# Nanobody substitutions against a Pseudomonadaceae Hpt domain

The target was an Hpt domain-containing protein from Pseudomonadaceae.

Target sequence: MPDLPMDLDPVVQSTLRELMQDDYPLLLDTFIQDGKKRLATLASSLERQHWDTFRQAAHSFKGSCGNMGAEALQYACERAEQAGLHGDAEVASQCYLEMRELFQRVQLRLER

Starting nanobody, numbered sequentially along the chain: EVQLVESGGGLVKPGGSLRLSCAASGFPFRVFSLAWFRQAPGKEREFVSAINFFGNTEYADSVKGRFTISRDNAKNSLYLQMNSLRAEDTAVYYCAAVFYLFRPLSREEEYDYWGQGTLVTVSS

The predicted pose of the binder on its target:
């Protein structure tokens, strides 16, 4: 079986801890707050079917997740971005719910 | 509330210099990547320079060797030193910011926060 994408890549996190040193807790808190903001934007834009807003929020969140090593969440963001590009409400809704769940798992790992 | 406020624009003769500043507030400046873009009259906004949170820089080919980007995390400020100015540098210059991005910083659509701009006019 192929390996499943990780909730949080420990090699990326170890690298970030080394590079950021005393700023690492700020980086983590910033990611968490940014993620909450982006999920709120995704929810509201999905409800209103504002697809450019939905797509852009997914795109930006994908970048943040990649930088942090949140591989599974990054893949969900990519699928949400594509759903927003095509205006596919059903797929966008499924991706949003998945992103919420995956973000909660990432948040718990970062807060431990 | 996020704010980016540019300053330092003005009128300068060709060959002259200007230093632009961007004062930032409302976000954790030191973990953000920052950039300057510019828009000349009748043209699309274009990338000028960027600096990530590690201090690594990128420059548009048209400004390499003449412009220097820098950041001061203690003052939450971004700077652009512009030397050997040319008429083609005339534009409104915008400061932009995004939560920390390792990938190419030259794409306008990657930036979430923008200032209102400061006008630079290079004229005889």
């Amino acid at each position: 079986m192929p390996d499943l994408p990780m909730d949080l890549d420990p090699v990326v996190q170890s690298t970030l801890r080394e590079l950021m040193q005393d700023d690492y807790p700020l980086l983590l808190d910033t990611f968490i707050q940014d993620g909450k903001k982006r999920l709120a934007t995704l929810a509201s834009s999905l409800e209103r079917q504002h697809w450019d807003t939905f797509r852009q929020a997914a795109h930006s969140f994908k970048g943040s997740c990649g930088n942090m090593g949140a591989e599974a969440l990054q893949y969900a963001c990519e699928r949400a971005e594509q759903a927003g590009l095509h205006g596919d409400a059903e797929v966008a809704s499924q991706c949003y719910l998945e992103m919420r769940e995956l973000f909660q798992r990432v948040q718990l790992r970062l807060e431990r | 509330e996020v704010q980016l406020v540019e300053s330092g624009g003005g009128l300068v003769k060709p060959g002259g210099s200007l230093r632009l500043s961007c004062a930032a507030s409302g976000f954790p400046f030191r973990v953000f990547s920052l950039a300057w873009f510019r828009q000349a009259p009748g043209k699309e906004r274009e990338f000028v320079s960027a600096i990530n949170f590690f201090g690594n820089t990128e420059y548009a080919d048209s400004v390499k060797g003449r412009f220097t980007i820098s950041r001061d995390n203690a003052k939450n400020s971004l700077y652009l030193q512009m030397n050997s100015l040319r008429a083609e540098d005339t534009a409104v210059y915008y400061c932009a910011a995004v939560f920390y991005l390792f990938r190419p910083l030259s794409r306008e659509e990657e930036y979430d926060y923008w200032g209102q701009g400061t006008l630079v006019t290079v004229s005889s």

All structures and binding effects here were computed, and would need confirming by experiment.

## The three loops against the target's helices

The first variant carried R30L in CDR1, and computed binding went down. The binder's Arg30 had formed a salt bridge with target Asp23 while resting against target Leu26. Leucine touched both residues but could not pair with the carboxylate, so the lost charge was the likely cost.

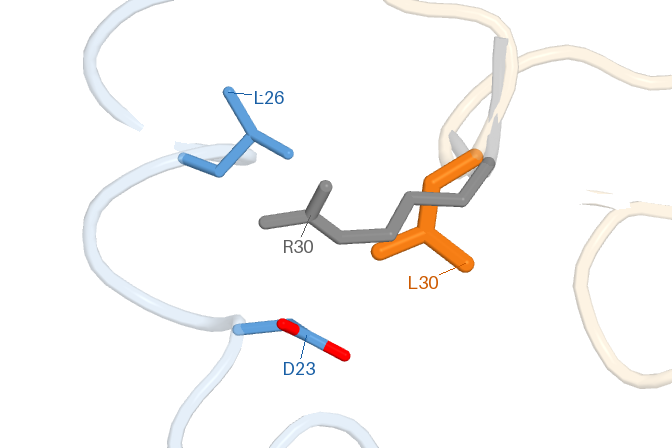
R30L beside target Asp23 and Leu26, with the old side chain in gray, the new one in orange and target residues in blue. The close-ups each come from a single predicted structure, whose polar contacts are dashed; only those that persist from model to model count as bonds in the text.

F99T, in CDR3, was also expected to give a weaker binder than the starting design. Phe99 had lain against target Leu27, Thr30, Phe31 and Ser64, whereas threonine only grazed Leu27, Thr30, Asp34 and Asn67. A short, partly polar side chain apparently could not cover the largely nonpolar surface that the ring had occupied.

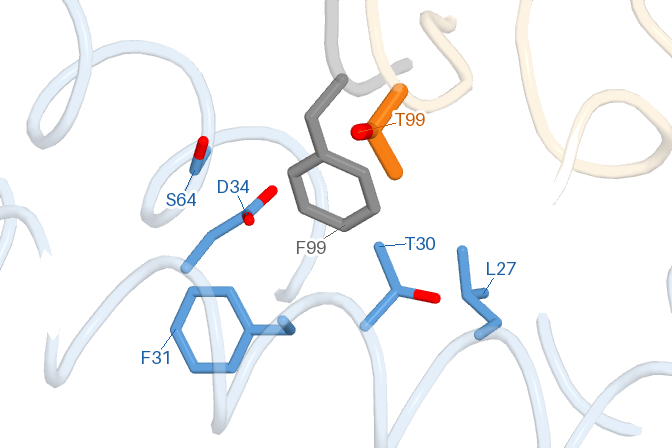
F99T with target Leu27, Thr30, Phe31, Asp34 and Ser64.

When F99V and Y100L were made together in CDR3, computed binding fell. Besides the Phe99 ring, this variant gave up Tyr100, which had leaned on target Asn67. The nanobody could not be placed reliably on the target, so there were no new contacts to interpret, and the loss could not be divided between the substitutions.

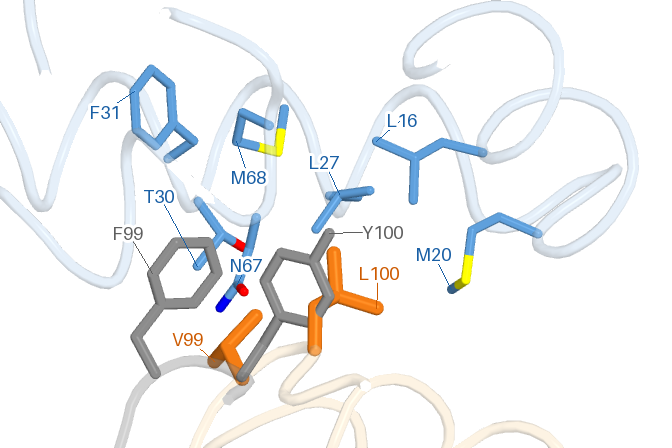
F99V and Y100L with target residues including Leu27, Thr30, Phe31 and Asn67.

In CDR2, F54Y left computed binding about where it had been. Phe54 had contacted target Leu19 and Met20, and tyrosine kept only Leu19. The position seemed to tolerate a hydroxyl without finding it a partner, and the starting sequence remained the best design so far.

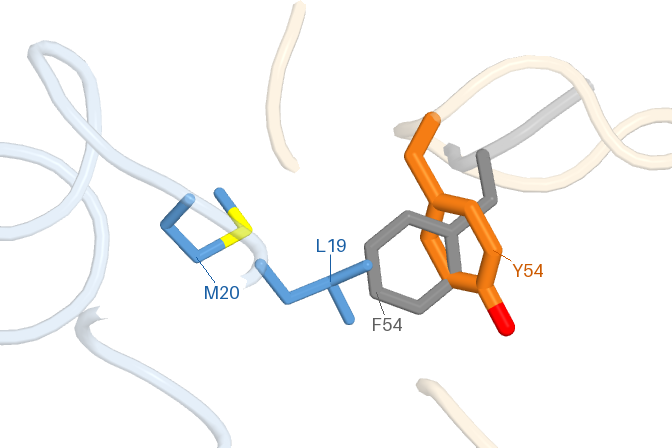
F54Y next to target Leu19 and Met20.

With V31L in CDR1, computed binding went up. Leucine met the same target residues as valine, Leu26 and Thr30, while the binder's Phe102 lost its contact with target Leu16. The longer side chain may have fitted the helix surface more comfortably, though the contacts alone did not explain the gain. V31L was carried forward.

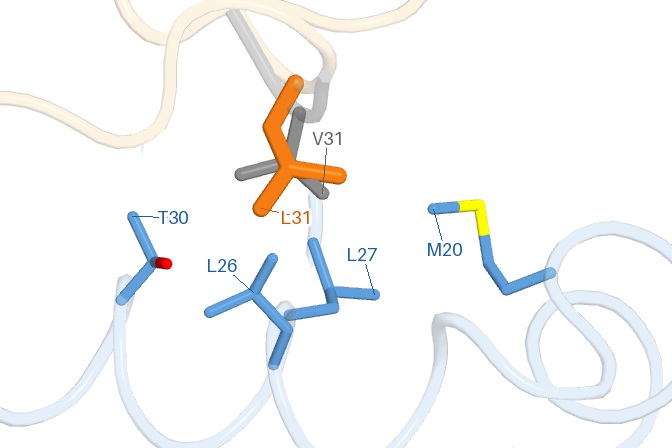
V31L with target Met20, Leu26, Leu27 and Thr30.

On that background, L31I in CDR1 was combined with L101S in CDR3, and the variant was expected to be a much weaker binder. Ile31 kept target Leu26 and Thr30 and added Met20 and Leu27. Leu101 had rested on target Leu27 and Asn67, with a backbone hydrogen bond to the latter, but serine held no lasting contact.

The rest of CDR3 changed partners too. Phe99 traded target Asp34 for Met68, Phe102 traded Asn67 for Leu16, Tyr100 gained a backbone hydrogen bond to Asn67, and Glu110 lost its hydrogen bond to target His59. Removing the nonpolar side chain at 101 was a plausible cause, but neither substitution was tried alone.

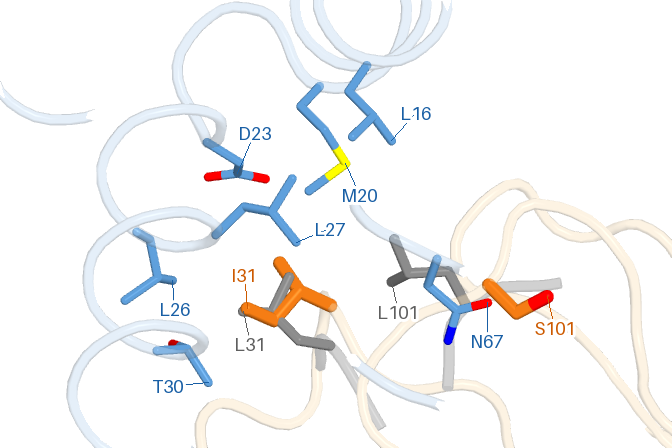
L31I and L101S with target residues including Met20, Leu26, Leu27, Thr30 and Asn67.

F99Y sent computed binding sharply down. In the best design so far, Phe99 sat among target Leu27, Thr30, Phe31, Asp34 and Ser64 and made a backbone hydrogen bond to Asn67. Tyrosine yielded no dependable model of the complex. Since it differs only by a hydroxyl, the site probably had little tolerance for extra length or polarity at the ring's tip.

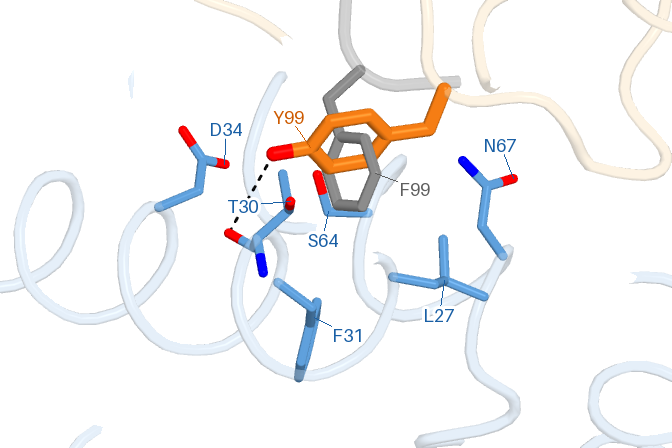
F99Y among target Leu27, Thr30, Phe31, Asp34, Ser64 and Asn67.

## Charged side chains and the hydrogen bonds of CDR3

Pairing R30N in CDR1 with E110I in CDR3 gave what was expected to be a far weaker binder. Arg30 had supplied the salt bridge to target Asp23, and Glu110 the hydrogen bond to target His59. Asparagine has no charge and an isoleucine side chain cannot hydrogen bond, so either change could have hurt. The predicted placement was too uncertain to say more.

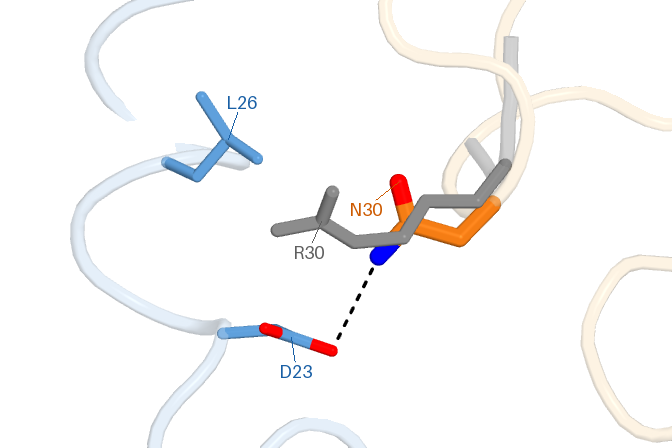
R30N near target Asp23 and Leu26.

Computed binding dropped steeply with L101Y. Tyrosine still reached target Leu27, but it lost leucine's packing and backbone hydrogen bond with target Asn67. The binder's Phe99 lost its own backbone bond to Asn67, and a new one from binder Glu109 to target Gln56 evidently did not compensate. The bulkier ring may have pushed this stretch of CDR3 away from the asparagine.

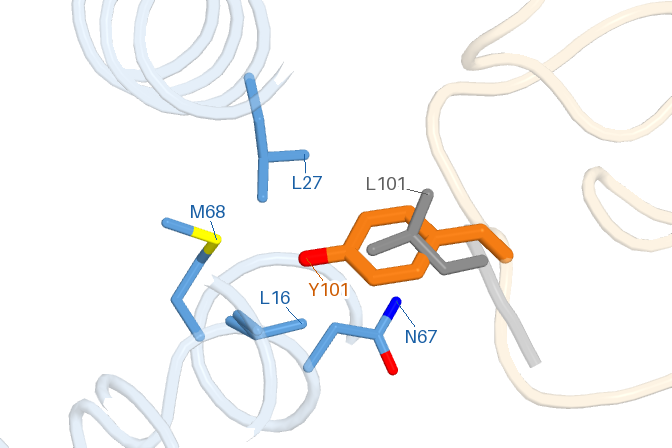
L101Y with target Leu16, Leu27, Asn67 and Met68.

The single substitution E110T also brought computed binding far down. No trustworthy bound arrangement emerged, so the fate of the hydrogen bond to target His59 could not be seen. Threonine can hydrogen bond, but it is shorter than glutamate and neutral, which suggested that reach or charge mattered here.

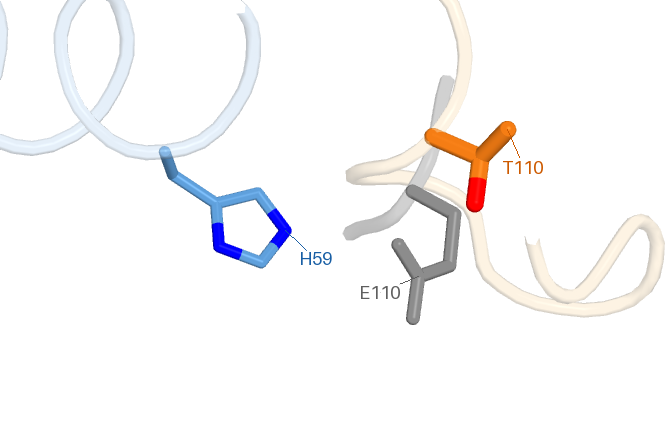
E110T beside target His59.

A variant with R30N and the CDR3 substitution R103G was expected to bind much more weakly. Arg30 had paired with target Asp23, Arg103 had no stable partner on the target, and the new complex could not be modelled with confidence. Losing the salt bridge would fit the R30L result, but glycine might also have loosened the loop, and the two effects could not be separated.

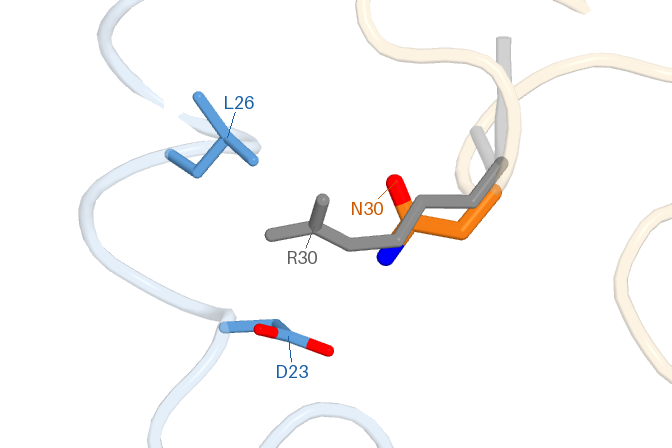
R30N with target Asp23 and Leu26.

After D112H, toward the end of CDR3, computed binding was much lower. Asp112 had made a salt bridge with target Arg38 and a hydrogen bond with target Ser60. Histidine lay against Arg38 and hydrogen bonded to it, and the binder's Glu110 gained packing against target His59, but the charge pair and the Ser60 bond were gone. A mostly neutral ring seemed a poor substitute for a carboxylate facing an arginine.

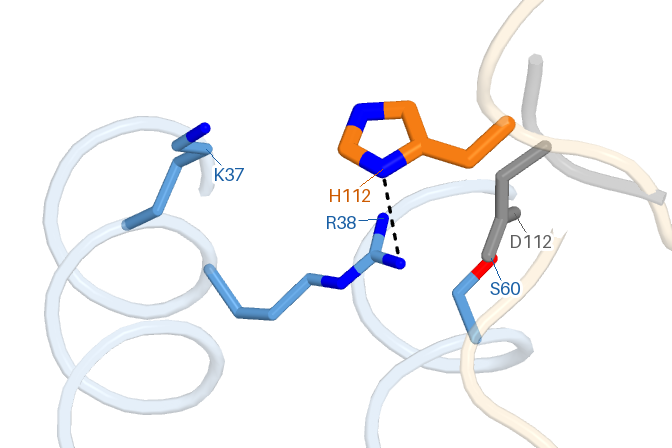
D112H with target Lys37, Arg38 and Ser60.

## CDR2 beside target Met20 and Asp23

With F53Y in CDR2, computed binding rose by a wide margin. Phe53 had touched only target Met20. Tyrosine kept that contact and extended to target Asp23, lying against it and forming a hydrogen bond, while the binder's Leu101 also picked up Met20. The hydroxyl probably helped because it found an acceptor while the ring kept its nonpolar partner, something the same change at position 54 had not achieved. This variant, carrying Leu31 and Tyr53, became the best design so far.

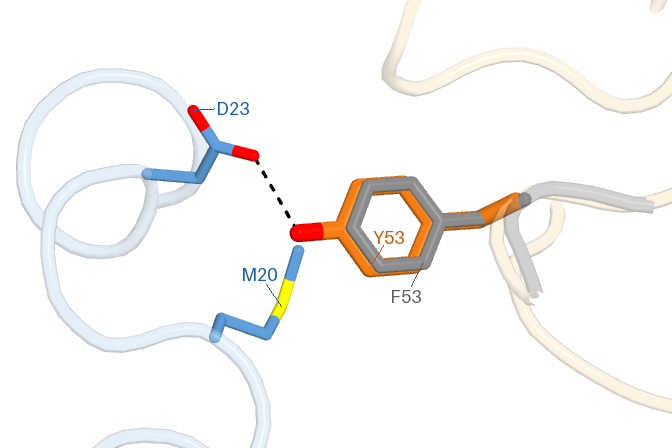
F53Y next to target Met20 and Asp23.

## CDR1 and CDR3 around target Thr30 and Asn67

F99Y was tried on the new background and was again expected to make a far weaker binder. This time the contacts could be read. Tyr99 kept all five of phenylalanine's packing partners and hydrogen bonded to the backbone of target Leu27. However, its own backbone bond to target Asn67 disappeared, as did the bond from binder Glu110 to target His59. Accommodating the hydroxyl may have shifted the loop, costing more than the new bond returned.

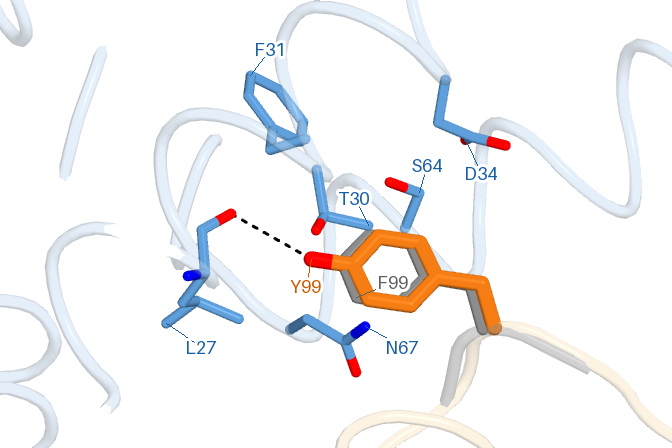
F99Y with target Leu27, Thr30, Phe31, Asp34, Ser64 and Asn67.

The next variant combined L31V, restoring the original CDR1 residue, with Y100R in CDR3, and computed binding went up. Valine contacted target Leu26 and Thr30 as leucine had. Arg100, like the tyrosine in the best design so far, only brushed target Gly63 and Asn67, and the binder's Phe102 lost its contact with Asn67.

These contacts offered no clear reason for the gain. The earlier advantage of leucine over valine came from a different background, so neither substitution could be credited alone. Both were carried forward.

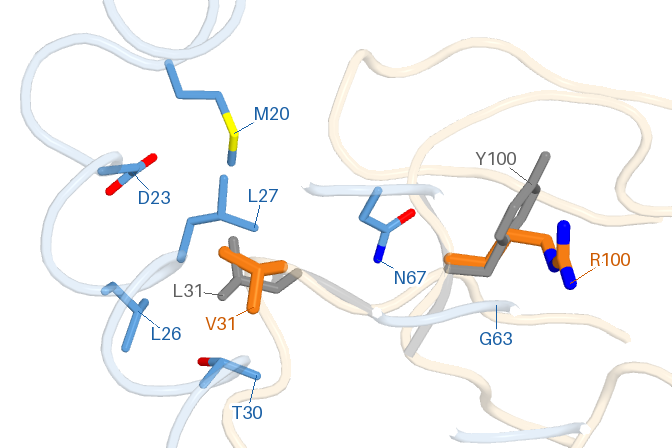
L31V and Y100R with target residues including Leu26, Thr30, Gly63 and Asn67.

R100S then lowered computed binding greatly. The direct change was small, from glancing contacts with target Gly63 and Asn67 to a glancing contact with Asn67 alone. Yet both flanking binder residues, Phe99 and Leu101, lost their backbone hydrogen bonds to Asn67. Those bonds had been present with either tyrosine or arginine at 100, so a large side chain there may have helped hold the loop in shape.

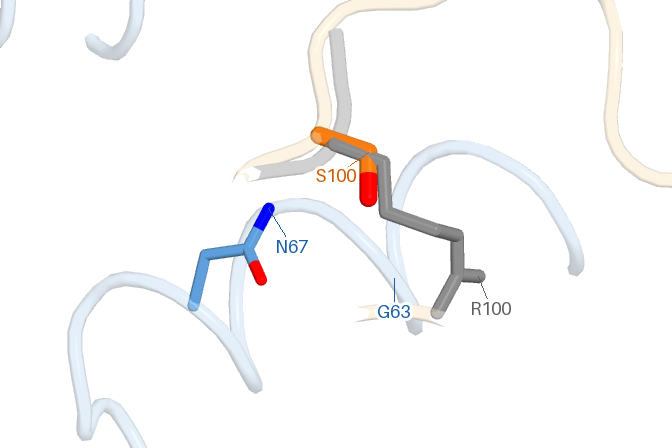
R100S beside target Gly63 and Asn67.

Together, F32Y in CDR1 and R103P in CDR3 made essentially no difference to computed binding. Either ring at 32 just skimmed target Thr30, and neither residue at 103 engaged the target consistently, although the binder's Phe54 regained contact with target Met20. Both positions appeared peripheral, and the substitutions were not kept.

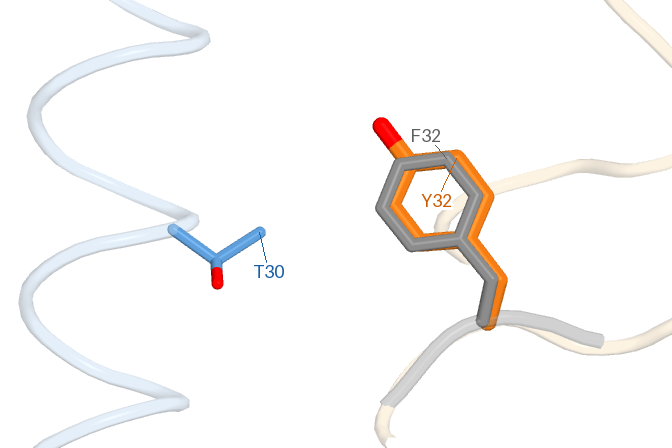
F32Y near target Thr30.

With F99P, the nanobody was expected to be a much weaker binder. Proline made only faint contact with target Thr30, Ser64 and Asn67, and the backbone bond to Asn67 was lost. So were the hydrogen bonds from binder Glu110 to target His59 and from binder Tyr113 to target Lys37. The binder's Val31, Phe32 and Arg100 settled against target Met20, Thr30 and Gly63, respectively, without making up the difference. Proline lacks both an aromatic ring and a backbone NH, and its rigidity probably distorted CDR3 as well.

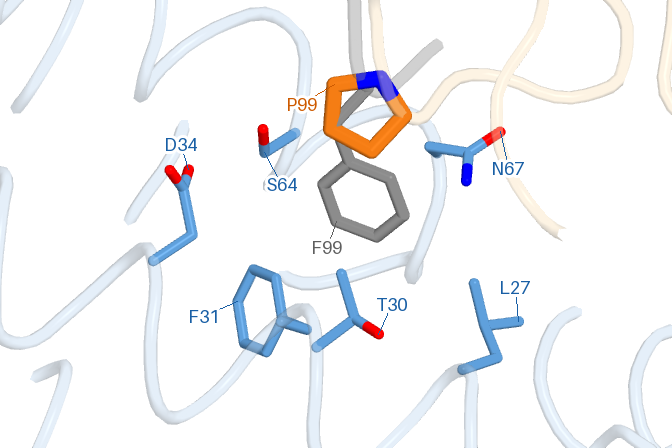
F99P among target Leu27, Thr30, Phe31, Asp34, Ser64 and Asn67.

## The interface as a whole

The best design overall was the one produced by L31V and Y100R. Because position 31 had returned to valine, it differed from the start only by F53Y and Y100R. It was expected to be a much stronger binder than the starting nanobody, and its interface was predicted with confidence.

Final sequence: EVQLVESGGGLVKPGGSLRLSCAASGFPFRVFSLAWFRQAPGKEREFVSAINYFGNTEYADSVKGRFTISRDNAKNSLYLQMNSLRAEDTAVYYCAAVFRLFRPLSREEEYDYWGQGTLVTVSS

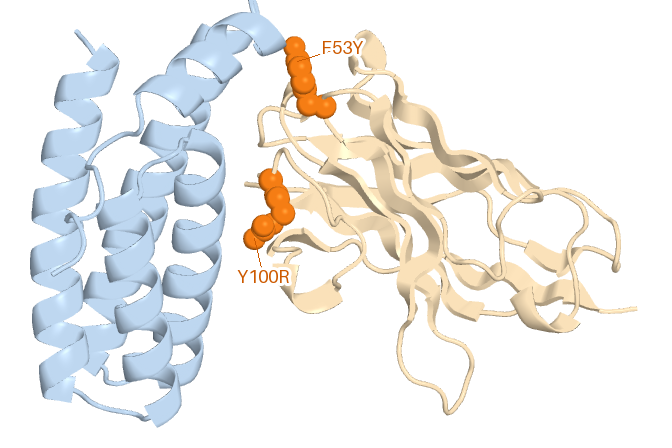
The final complex, with the target in pale blue, the binder in pale orange and the side chains changed by F53Y and Y100R as orange spheres.

The predictions favored a nonpolar center built on CDR3. Phenylalanine at binder position 99 covered the patch around target Leu27, Thr30, Phe31 and Ser64, and every variant that replaced it lost computed binding. Leucine at 101 lay against target Met20 and Leu27, and both binder residues made backbone hydrogen bonds to target Asn67. Between them, a large residue such as arginine seemed useful despite hardly meeting the target.

In the other loops, the models favored tyrosine at 53, with its ring on target Met20 and its hydroxyl at Asp23. Either phenylalanine or tyrosine served at 54 against target Leu19, while Pro28 and a valine or leucine at 31 covered target Leu26 and Thr30. Arginine was preferred at 30 beside target Asp23, although the final model showed packing there without the salt bridge.

Further along CDR3, the predictions favored glutamate at 110 facing target His59 and aspartate at 112 facing target Arg38 and Ser60. The binder's Tyr113 bonded to target Lys37 but was never varied. On these estimates, the changes to avoid were removing the charges at 30, 110 or 112, shrinking or hydroxylating the ring at 99, and making substitutions at 100 or 101 that cost the loop its backbone bonds to target Asn67.